Engineer: How does a small helical binder grip a surface where greasy side chains sit among charged and polar ones? The target is NADH-quinone oxidoreductase subunit E.

Target sequence: MTLDTKSFAEVVNTILAKYENDAAMLVGILQDIQSELNYLPRECLVMVSEGLDIPLSRVYSVSTFFKAFSLKPRGRHSLHVCMGTACHVRGAEKVLDKLQTELCLCAGETSPDMKFTLETVNCVGACALGPVVVVDGEYAGQVTTDKVKSILEGCK

Starting binder: GSKKERLKALKRLVKKLIKKGKLSKQEADNLISFMESLEELPESDDDKFYENAPELKGYIKRLIRKYSQ

The two are predicted to dock like this:
């Protein structure tokens, strides 16, 4: 509902004006669009290409190269399961399997209701606390399969 | 050579920009992620490096100029 009152064109044109249509600020322009819309819609990338007077291929190259950008909508809650070696030994695969079952998702997918995006990561720097699940950027350590439901219930 | 030196120069610019303390947390986190995207490239993907590194460099230089005033 929040996007029904504000068009992609309004978002893009406001951001382009903020940067004075400076093509050197392409990375910053894409960053601001994604902050506003949660992802980078194709229609917005076309508008950026036209507004900056640069090839669409250049806009797509930047938007697909840098991992911080997403061309697909992301869920309201992000779940990242650490699959680093230490977390794997402590049962990260079982935690991932439980999450996939509970959400009816494979890793890398977003639920149809746009509530969750489930992903894996290799190392989060907190492997001594493994298994680790990062929930909306906050670390949940020592996660077991019986704790998965409570983690999901905490995501409104 | 040139790729390794360009990465080192970019990392120096990113550290300088973050150290100034004028970036939001999201902007700083994104810059770190942008650098990781360049650093993780295998040598077989040098074309992607030379295509995208100038985009990041231009953005960083614009930010440094903005925050040096």
């Amino acid at each position: 509902m929040t996007l029904d009152t504000k068009s992609f064109a309004e978002v893009v044109n406001t951001i382009l004006a903020k940067y004075e249509n400076d093509a050197a600020m392409l990375v910053g322009i894409l960053q601001d669009i994604q902050s506003e819309l949660n992802y980078l819609p194709r229609e917005c990338l076309v508008m950026v290409s036209e507004g900056l007077d640069i090839p669409l291929s250049r806009v797509y190259s930047v938007s697909t190269f840098f991992k911080a950008f997403s061309l697909k909508p992301r869920g309201r809650h992000s779940l990242h399961v650490c699959m680093g070696t230490a977390c794997h030994v402590r049962g990260a695969e079982k935690v991932l399997d439980k999450l996939q079952t509970e959400l009816c998702l494979c890793a890398g997918e977003t639920s149809p209701d746009m509530k969750f995006t489930l992903e894996t990561v290799n190392c989060v720097g907190a492997c001594a606390l493994g298994p680790v699940v990062v929930v909306d950027g906050e670390y949940a350590g020592q996660v077991t399969t019986d704790k998965v439901k409570s983690i999901l219930e905490g995501c409104k | 050579g040139s790729k390794k030196e360009r990465l080192k120069a970019l990392k120096r610019l990113v550290k300088k920009l973050i150290k100034k303390g004028k970036l939001s947390k999201q902007e700083a986190d994104n810059l770190i992620s942008f650098m990781e995207s360049l650093e993780e490239l295998p040598e077989s993907d040098d074309d992607k490096f030379y295509e995208n590194a100038p985009e990041l460099k231009g953005y960083i230089k614009r930010l440094i100029r903005k925050y040096s005033q």

Analyst: It must cover the greasy parts without stranding polar groups. All structures and outcomes here are computed, not measured. The starting design, our first parent sequence, binds through its second and third helices.

Engineer: The first trial makes I to R at position 32 and E to Y at position 55. Will it bind worse?

Analyst: No, about equally in the prediction, so the parent sequence stays. Position 32 makes no lasting contact either way. Y55 trades a salt bridge to target R58 for a hydrogen bond and wider nonpolar contact, perhaps an even exchange.

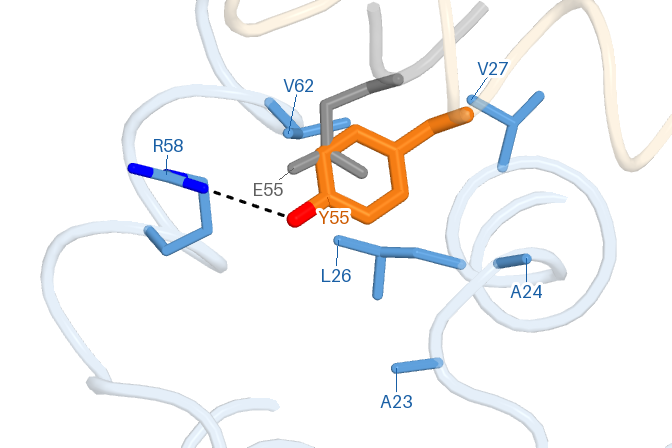
E to Y at position 55 near target V27, R58 and V62, with the old side chain gray, the new orange and the target blue. The close-ups each come from a single predicted structure, whose polar contacts are dashed; only those that persist from model to model count as bonds in the text.

Engineer: With F to W at position 34 and S to E at position 37, do we lose affinity?

Analyst: No, predicted affinity holds. W34 keeps target V27 and F66 but exchanges A68 and F69 for Q31. E37 preserves serine's hydrogen bond to the target's K67 backbone. Neither is kept.

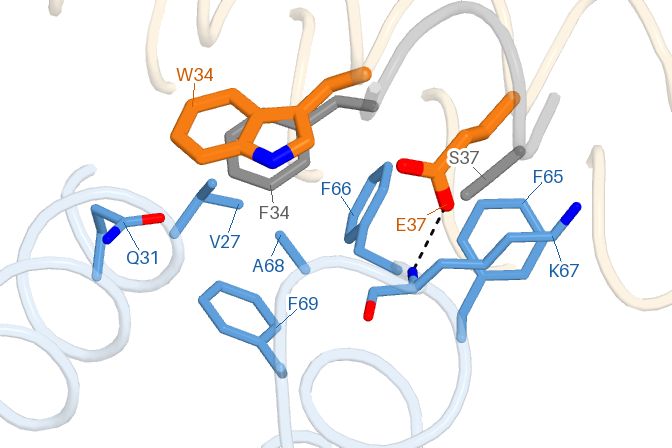
F to W at position 34 and S to E at position 37, near target F66 and K67.

Engineer: After S to D at position 33 and Y to E at position 59, how does binding compare?

Analyst: It is predicted to be far worse. Position 33 only grazes the target either way. Y59 covered target M25, V27 and G28; glutamate makes hydrogen bonds but covers only V27, and probably pays for burying its charge.

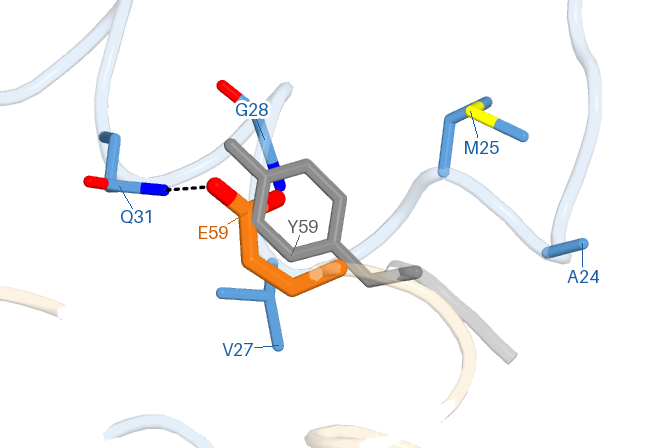
Y to E at position 59, near target M25, V27 and G28.

Engineer: Will S to D at position 37 with N to F at position 52 bind worse?

Analyst: No, better by prediction, and this becomes the parent sequence. D37 retains the backbone hydrogen bond to target K67. F52 gives up a hydrogen bond to target S61 but lies against S61, V62, F65 and F66. A ring plausibly suits that greasy patch, though the substitutions share the credit.

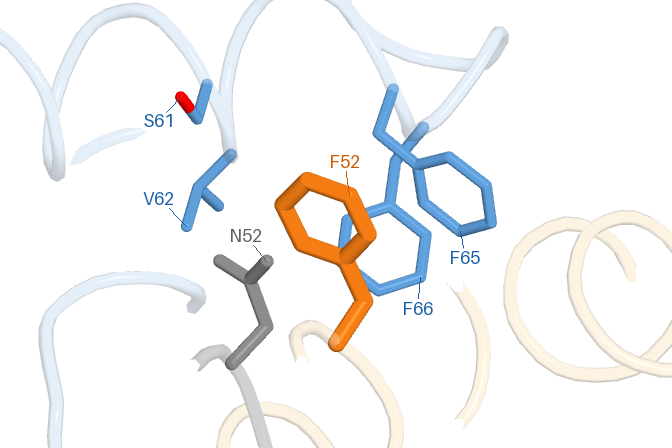
N to F at position 52, near target V62, F65 and F66.

Engineer: Do we lose affinity with Q to M at position 26 and E to Y at position 55?

Analyst: No, modelled affinity is level, and neither is adopted. M26 settles against target Q31, which glutamine only brushed. Y55 again spreads out, but salt bridges to target R58 and D22 disappear, possibly cancelling the gain.

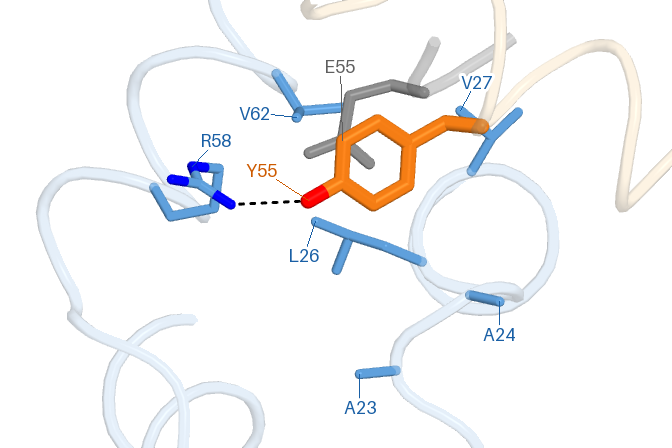
E to Y at position 55, near target L26, V27 and R58.

Engineer: How does binding compare after Q to M at position 26, D to F at position 29 and R to Y at position 62?

Analyst: It is predicted to improve, and all three enter the parent sequence. M26 reaches target D136. Where aspartate had no stable contact, F29 meets target H80, V134 and G137. Y62 exchanges a salt bridge with target D22 for contact with Y19. The broader footprint may explain the gain.

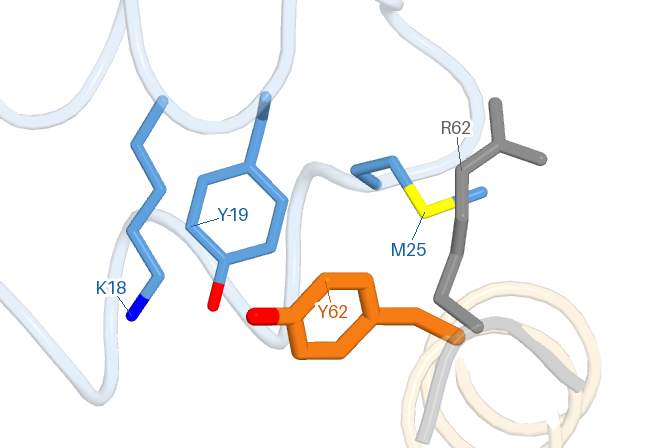
R to Y at position 62 near target Y19 and M25, with the old binder laid onto the new pose.

Engineer: Take F to L at position 29, L to M at position 56 and Y to I at position 62. Is binding worse?

Analyst: Yes, the prediction is worse. L29 gains target V121 but loses V134 and G137, and I62 loses target Y19. M56's closer contact with target V27 and F66 apparently cannot make up for the missing rings.

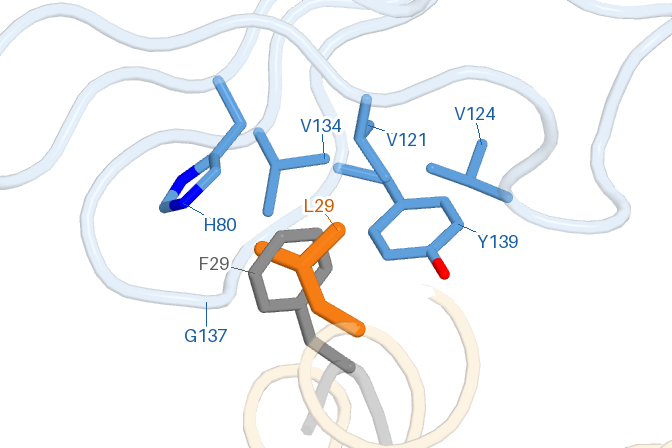
F to L at position 29, near target H80, V121 and V134.

Engineer: Does D to N at position 37 with Y to I at position 62 cost affinity?

Analyst: No, computed affinity is similar; the parent sequence stands. N37 loses the salt bridge to target K67 but keeps the backbone hydrogen bond. I62 now touches both target Y19 and M25, as tyrosine did, so the previous loss probably arose elsewhere.

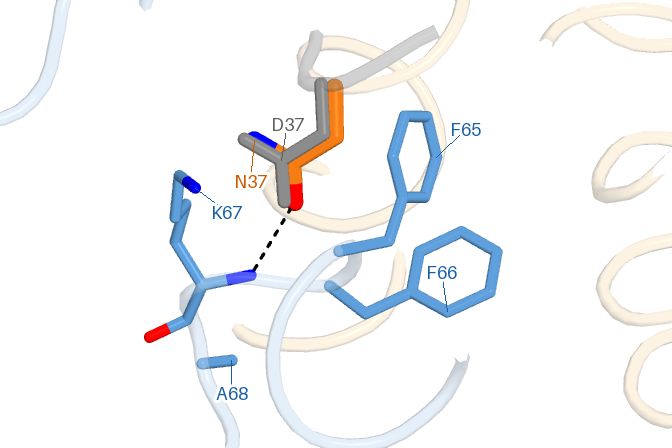
D to N at position 37, near target F66 and K67.

Engineer: Where do E to S at position 27 and L to A at position 38 leave us?

Analyst: With weaker predicted binding. Position 27 stays peripheral. L38 rested on target F65, which alanine hardly reaches, and binder D37 loses that ring too. Uncovering F65 is the likely cost.

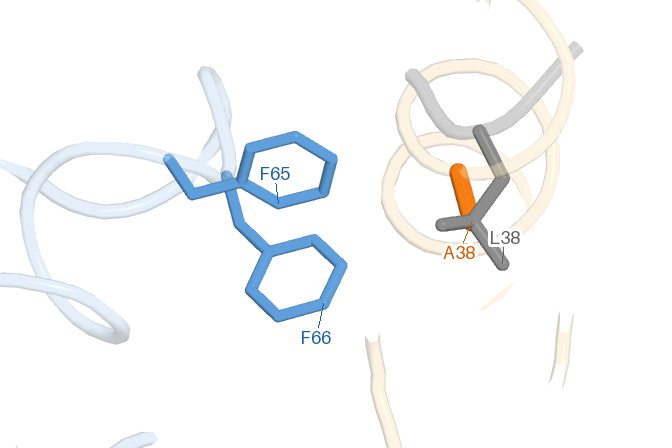
L to A at position 38, near target F65 and F66.

Engineer: Try E to Q at position 27, F to H at position 29 and F to V at position 34. Will it bind worse?

Analyst: Yes, far worse in the model. Q27 remains marginal, and H29 keeps only target V134. F34 spanned target V27, F66, A68 and F69, while valine reaches just F66. Two hydrophobic anchors seem to weaken together.

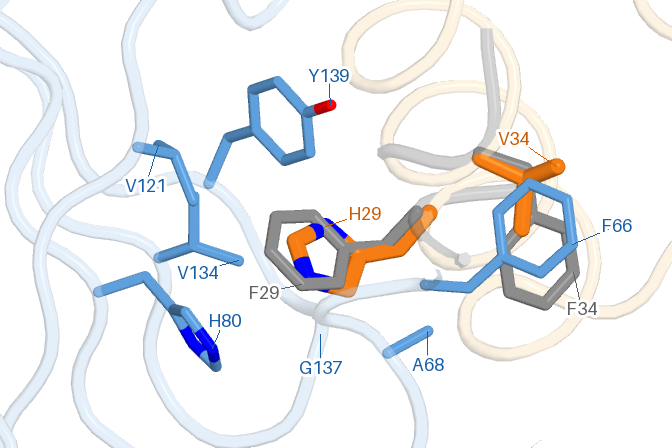
F to H at position 29 and F to V at position 34, near target V134 and F66.

Engineer: Do we lose affinity with M to K at position 26, E to Y at position 55 and Y to Q at position 59?

Analyst: Yes, predicted affinity falls. K26 leaves target D136 despite their opposite charges, and Q59 loses target Q31. Y55 adds contact with target L26 and V27 and was tolerated before, so I suspect the other two.

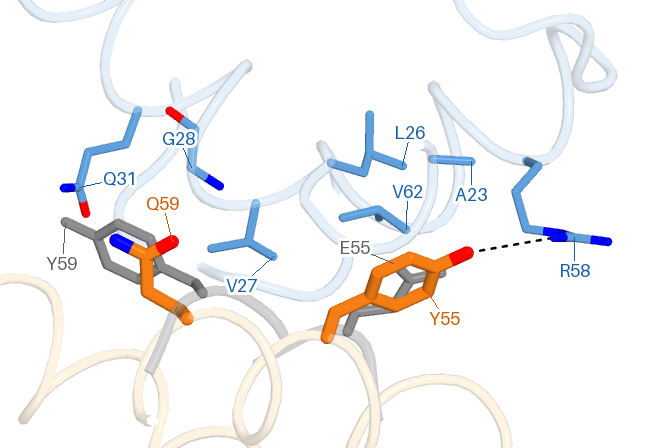
E to Y at position 55 and Y to Q at position 59, near target V27 and Q31.

Engineer: How does binding compare following F to M at position 34 and D to S at position 37?

Analyst: It is predicted to be comparable, and neither is retained. Flexible, greasy M34 reaches all four of phenylalanine's partners. S37 keeps the backbone hydrogen bond to target K67, again suggesting that the salt bridge is dispensable.

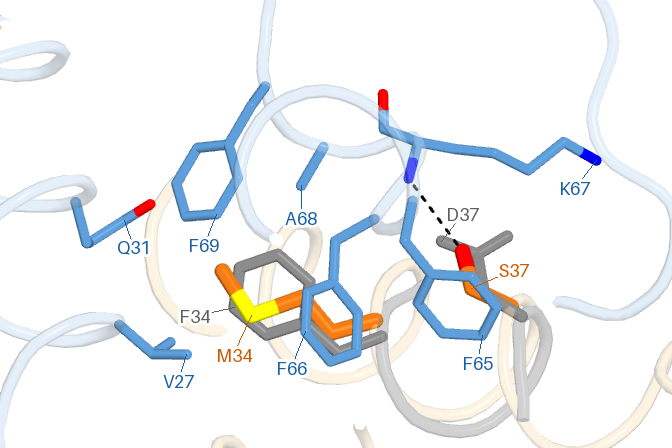
F to M at position 34 and D to S at position 37, near target F66, K67 and F69.

Engineer: Will D to Y at position 37 with R to Q at position 65 bind worse?

Analyst: Yes, far worse by prediction, with no reliable placement to read contacts from. Binder R65 had no lasting contact, whereas D37 sat against target F65, F66 and K67. Tyrosine may be too bulky there.

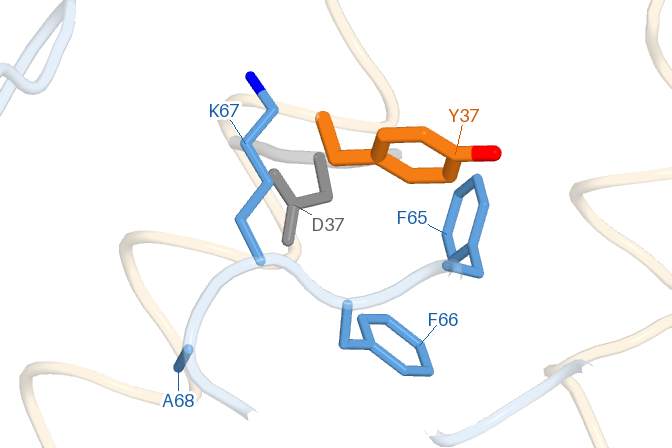
D to Y at position 37 near target F66 and K67, with the variant laid onto the earlier pose.

Engineer: With D to E at position 37 and L to Y at position 56, does affinity drop?

Analyst: Yes, predicted affinity drops steeply. E37 loses aspartate's bonds to target K67, and Y56 lacks even leucine's light contact with target V27 and F66. Glutamate was tolerated earlier, so tyrosine or the combination may disturb the fit.

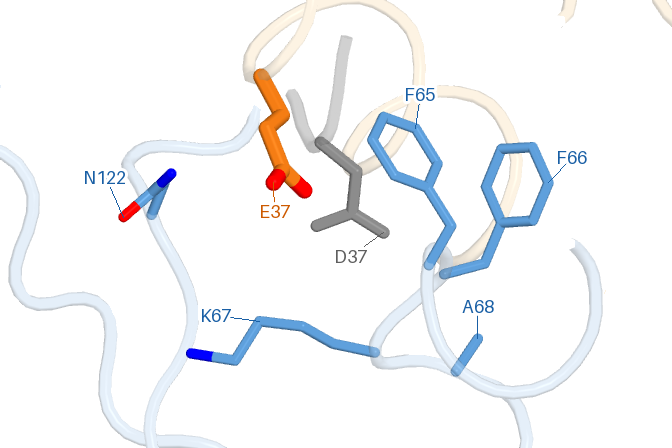
D to E at position 37, near target F65 and K67.

Engineer: How do F to M at position 34 and Y to M at position 62 compare?

Analyst: Predicted binding is about equal, leaving the parent sequence unchanged. Both methionines keep the rings' partners, and M62 adds target G28. Nonpolar reach appears to matter more than aromaticity here.

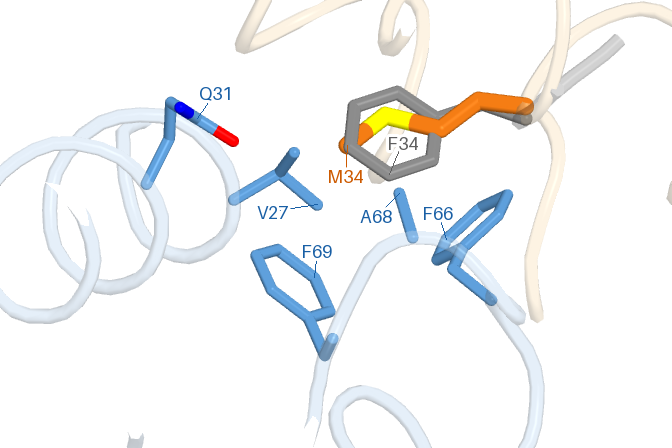
F to M at position 34, near target V27, F66 and F69.

Engineer: Will S to M at position 33 with E to Y at position 55 bind worse?

Analyst: No, it is predicted to bind better and becomes the parent sequence. Serine only brushed target A68; M33 reaches K67, A68, H80 and V121. Y55 replaces the salt bridge to target R58 with a hydrogen bond and broad packing. Since Y55 accompanied no earlier gain, M33 may matter more, but it is never tested alone.

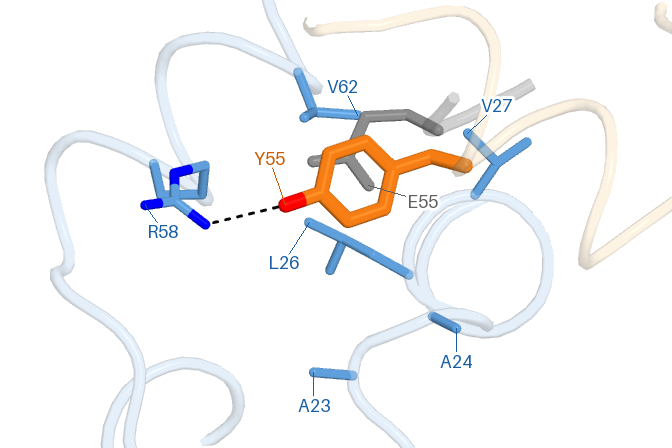
E to Y at position 55, near target A23, A24, L26 and R58.

Engineer: Do F to L at position 29 and N to W at position 30 cost affinity?

Analyst: Yes, computed affinity falls. L29 keeps target H80 but loses V134, G137 and Y139. W30 loses asparagine's hydrogen bond to target Q31 and its contact with A68. Either could be responsible.

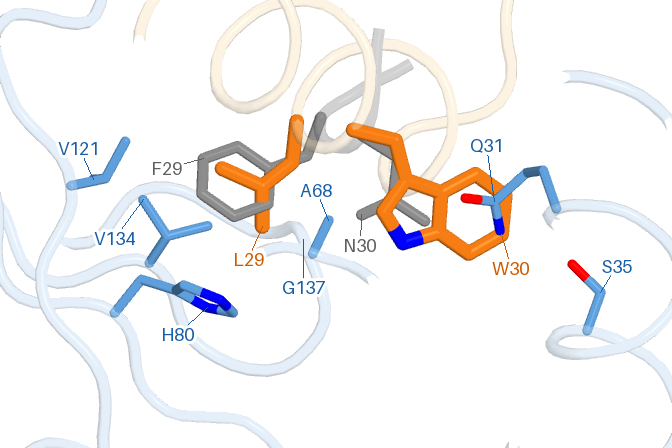
F to L at position 29 and N to W at position 30, near target H80 and Q31.

Engineer: How does binding compare after E to P at position 36 and L to E at position 38?

Analyst: It is predicted to be far worse, and no trustworthy complex emerges. E36 touched target N122, and L38 covered target F65. Proline may break the helix, while glutamate would put charge beside a greasy ring.

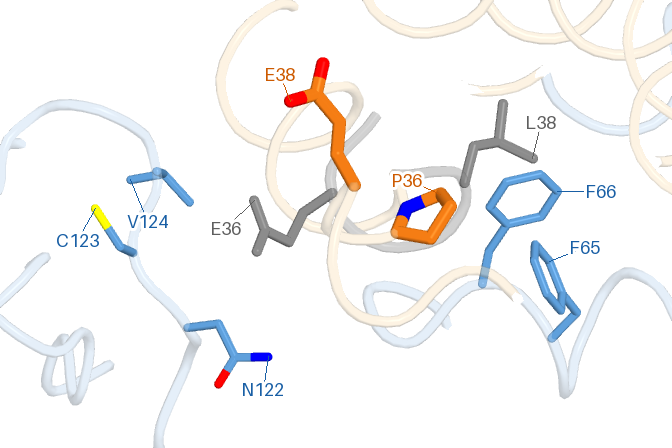
E to P at position 36 and L to E at position 38 near target N122 and F65, laid onto the earlier pose.

Engineer: Will F to D at position 34 with Y to F at position 59 bind worse?

Analyst: Yes, worse in the prediction. D34 keeps only target F66, bringing charge to a nonpolar patch, which is probably the larger cost. F59 retains target V27 and G28 but loses Q31.

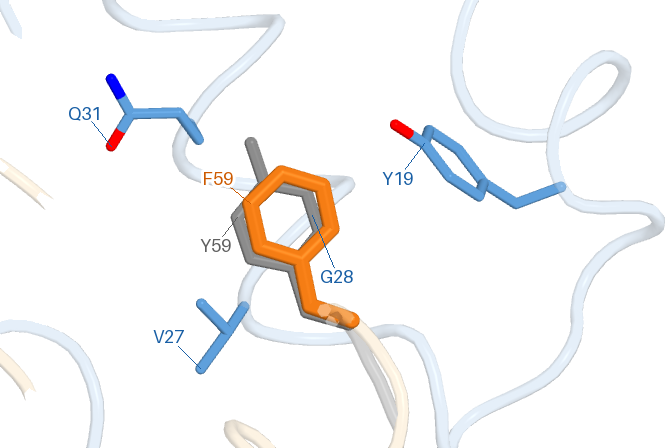
Y to F at position 59, near target V27, G28 and Q31.

Engineer: Which design is best overall?

Analyst: The parent sequence from trial 16, predicted to bind far better than the start. It carries M26, F29, M33, D37, F52, Y55 and Y62.

Final binder: GSKKERLKALKRLVKKLIKKGKLSKMEAFNLIMFMEDLEELPESDDDKFYEFAPYLKGYIKYLIRKYSQ

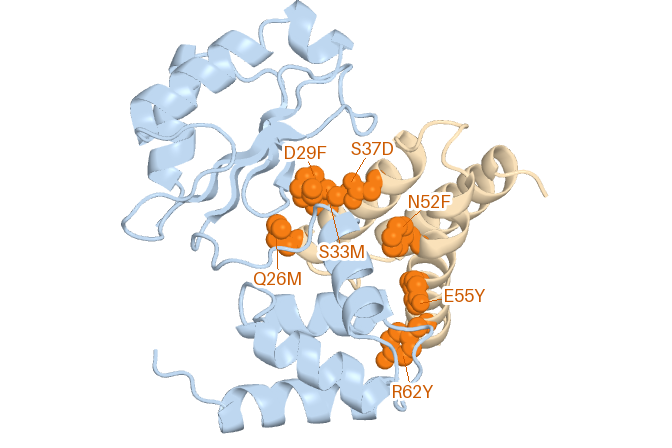
The final complex, with the target pale blue, the binder pale orange and changed side chains as orange spheres.

Engineer: What does this target want from a binder?

Analyst: The predictions favor broad nonpolar coverage: phenylalanine or methionine at binder position 34, with L38 and F52, over the target patch around F65 and F66, and F29 and M33 reaching toward target H80. They favor tyrosine at 59 over target V27 and G28, and accept tyrosine or glutamate at 55 and several hydrophobic residues at 62.

Polar contacts seem best supplied by binder N30, facing target Q31, and by a compact residue at 37 that hydrogen bonds to the target's K67 backbone. Substitutions mostly come in groups, so individual blame is uncertain, but the predictions advise against shrinking 29, 34 or 38, putting charge at 34, 38 or 59, tyrosine at 37 or 56, and proline within the second helix.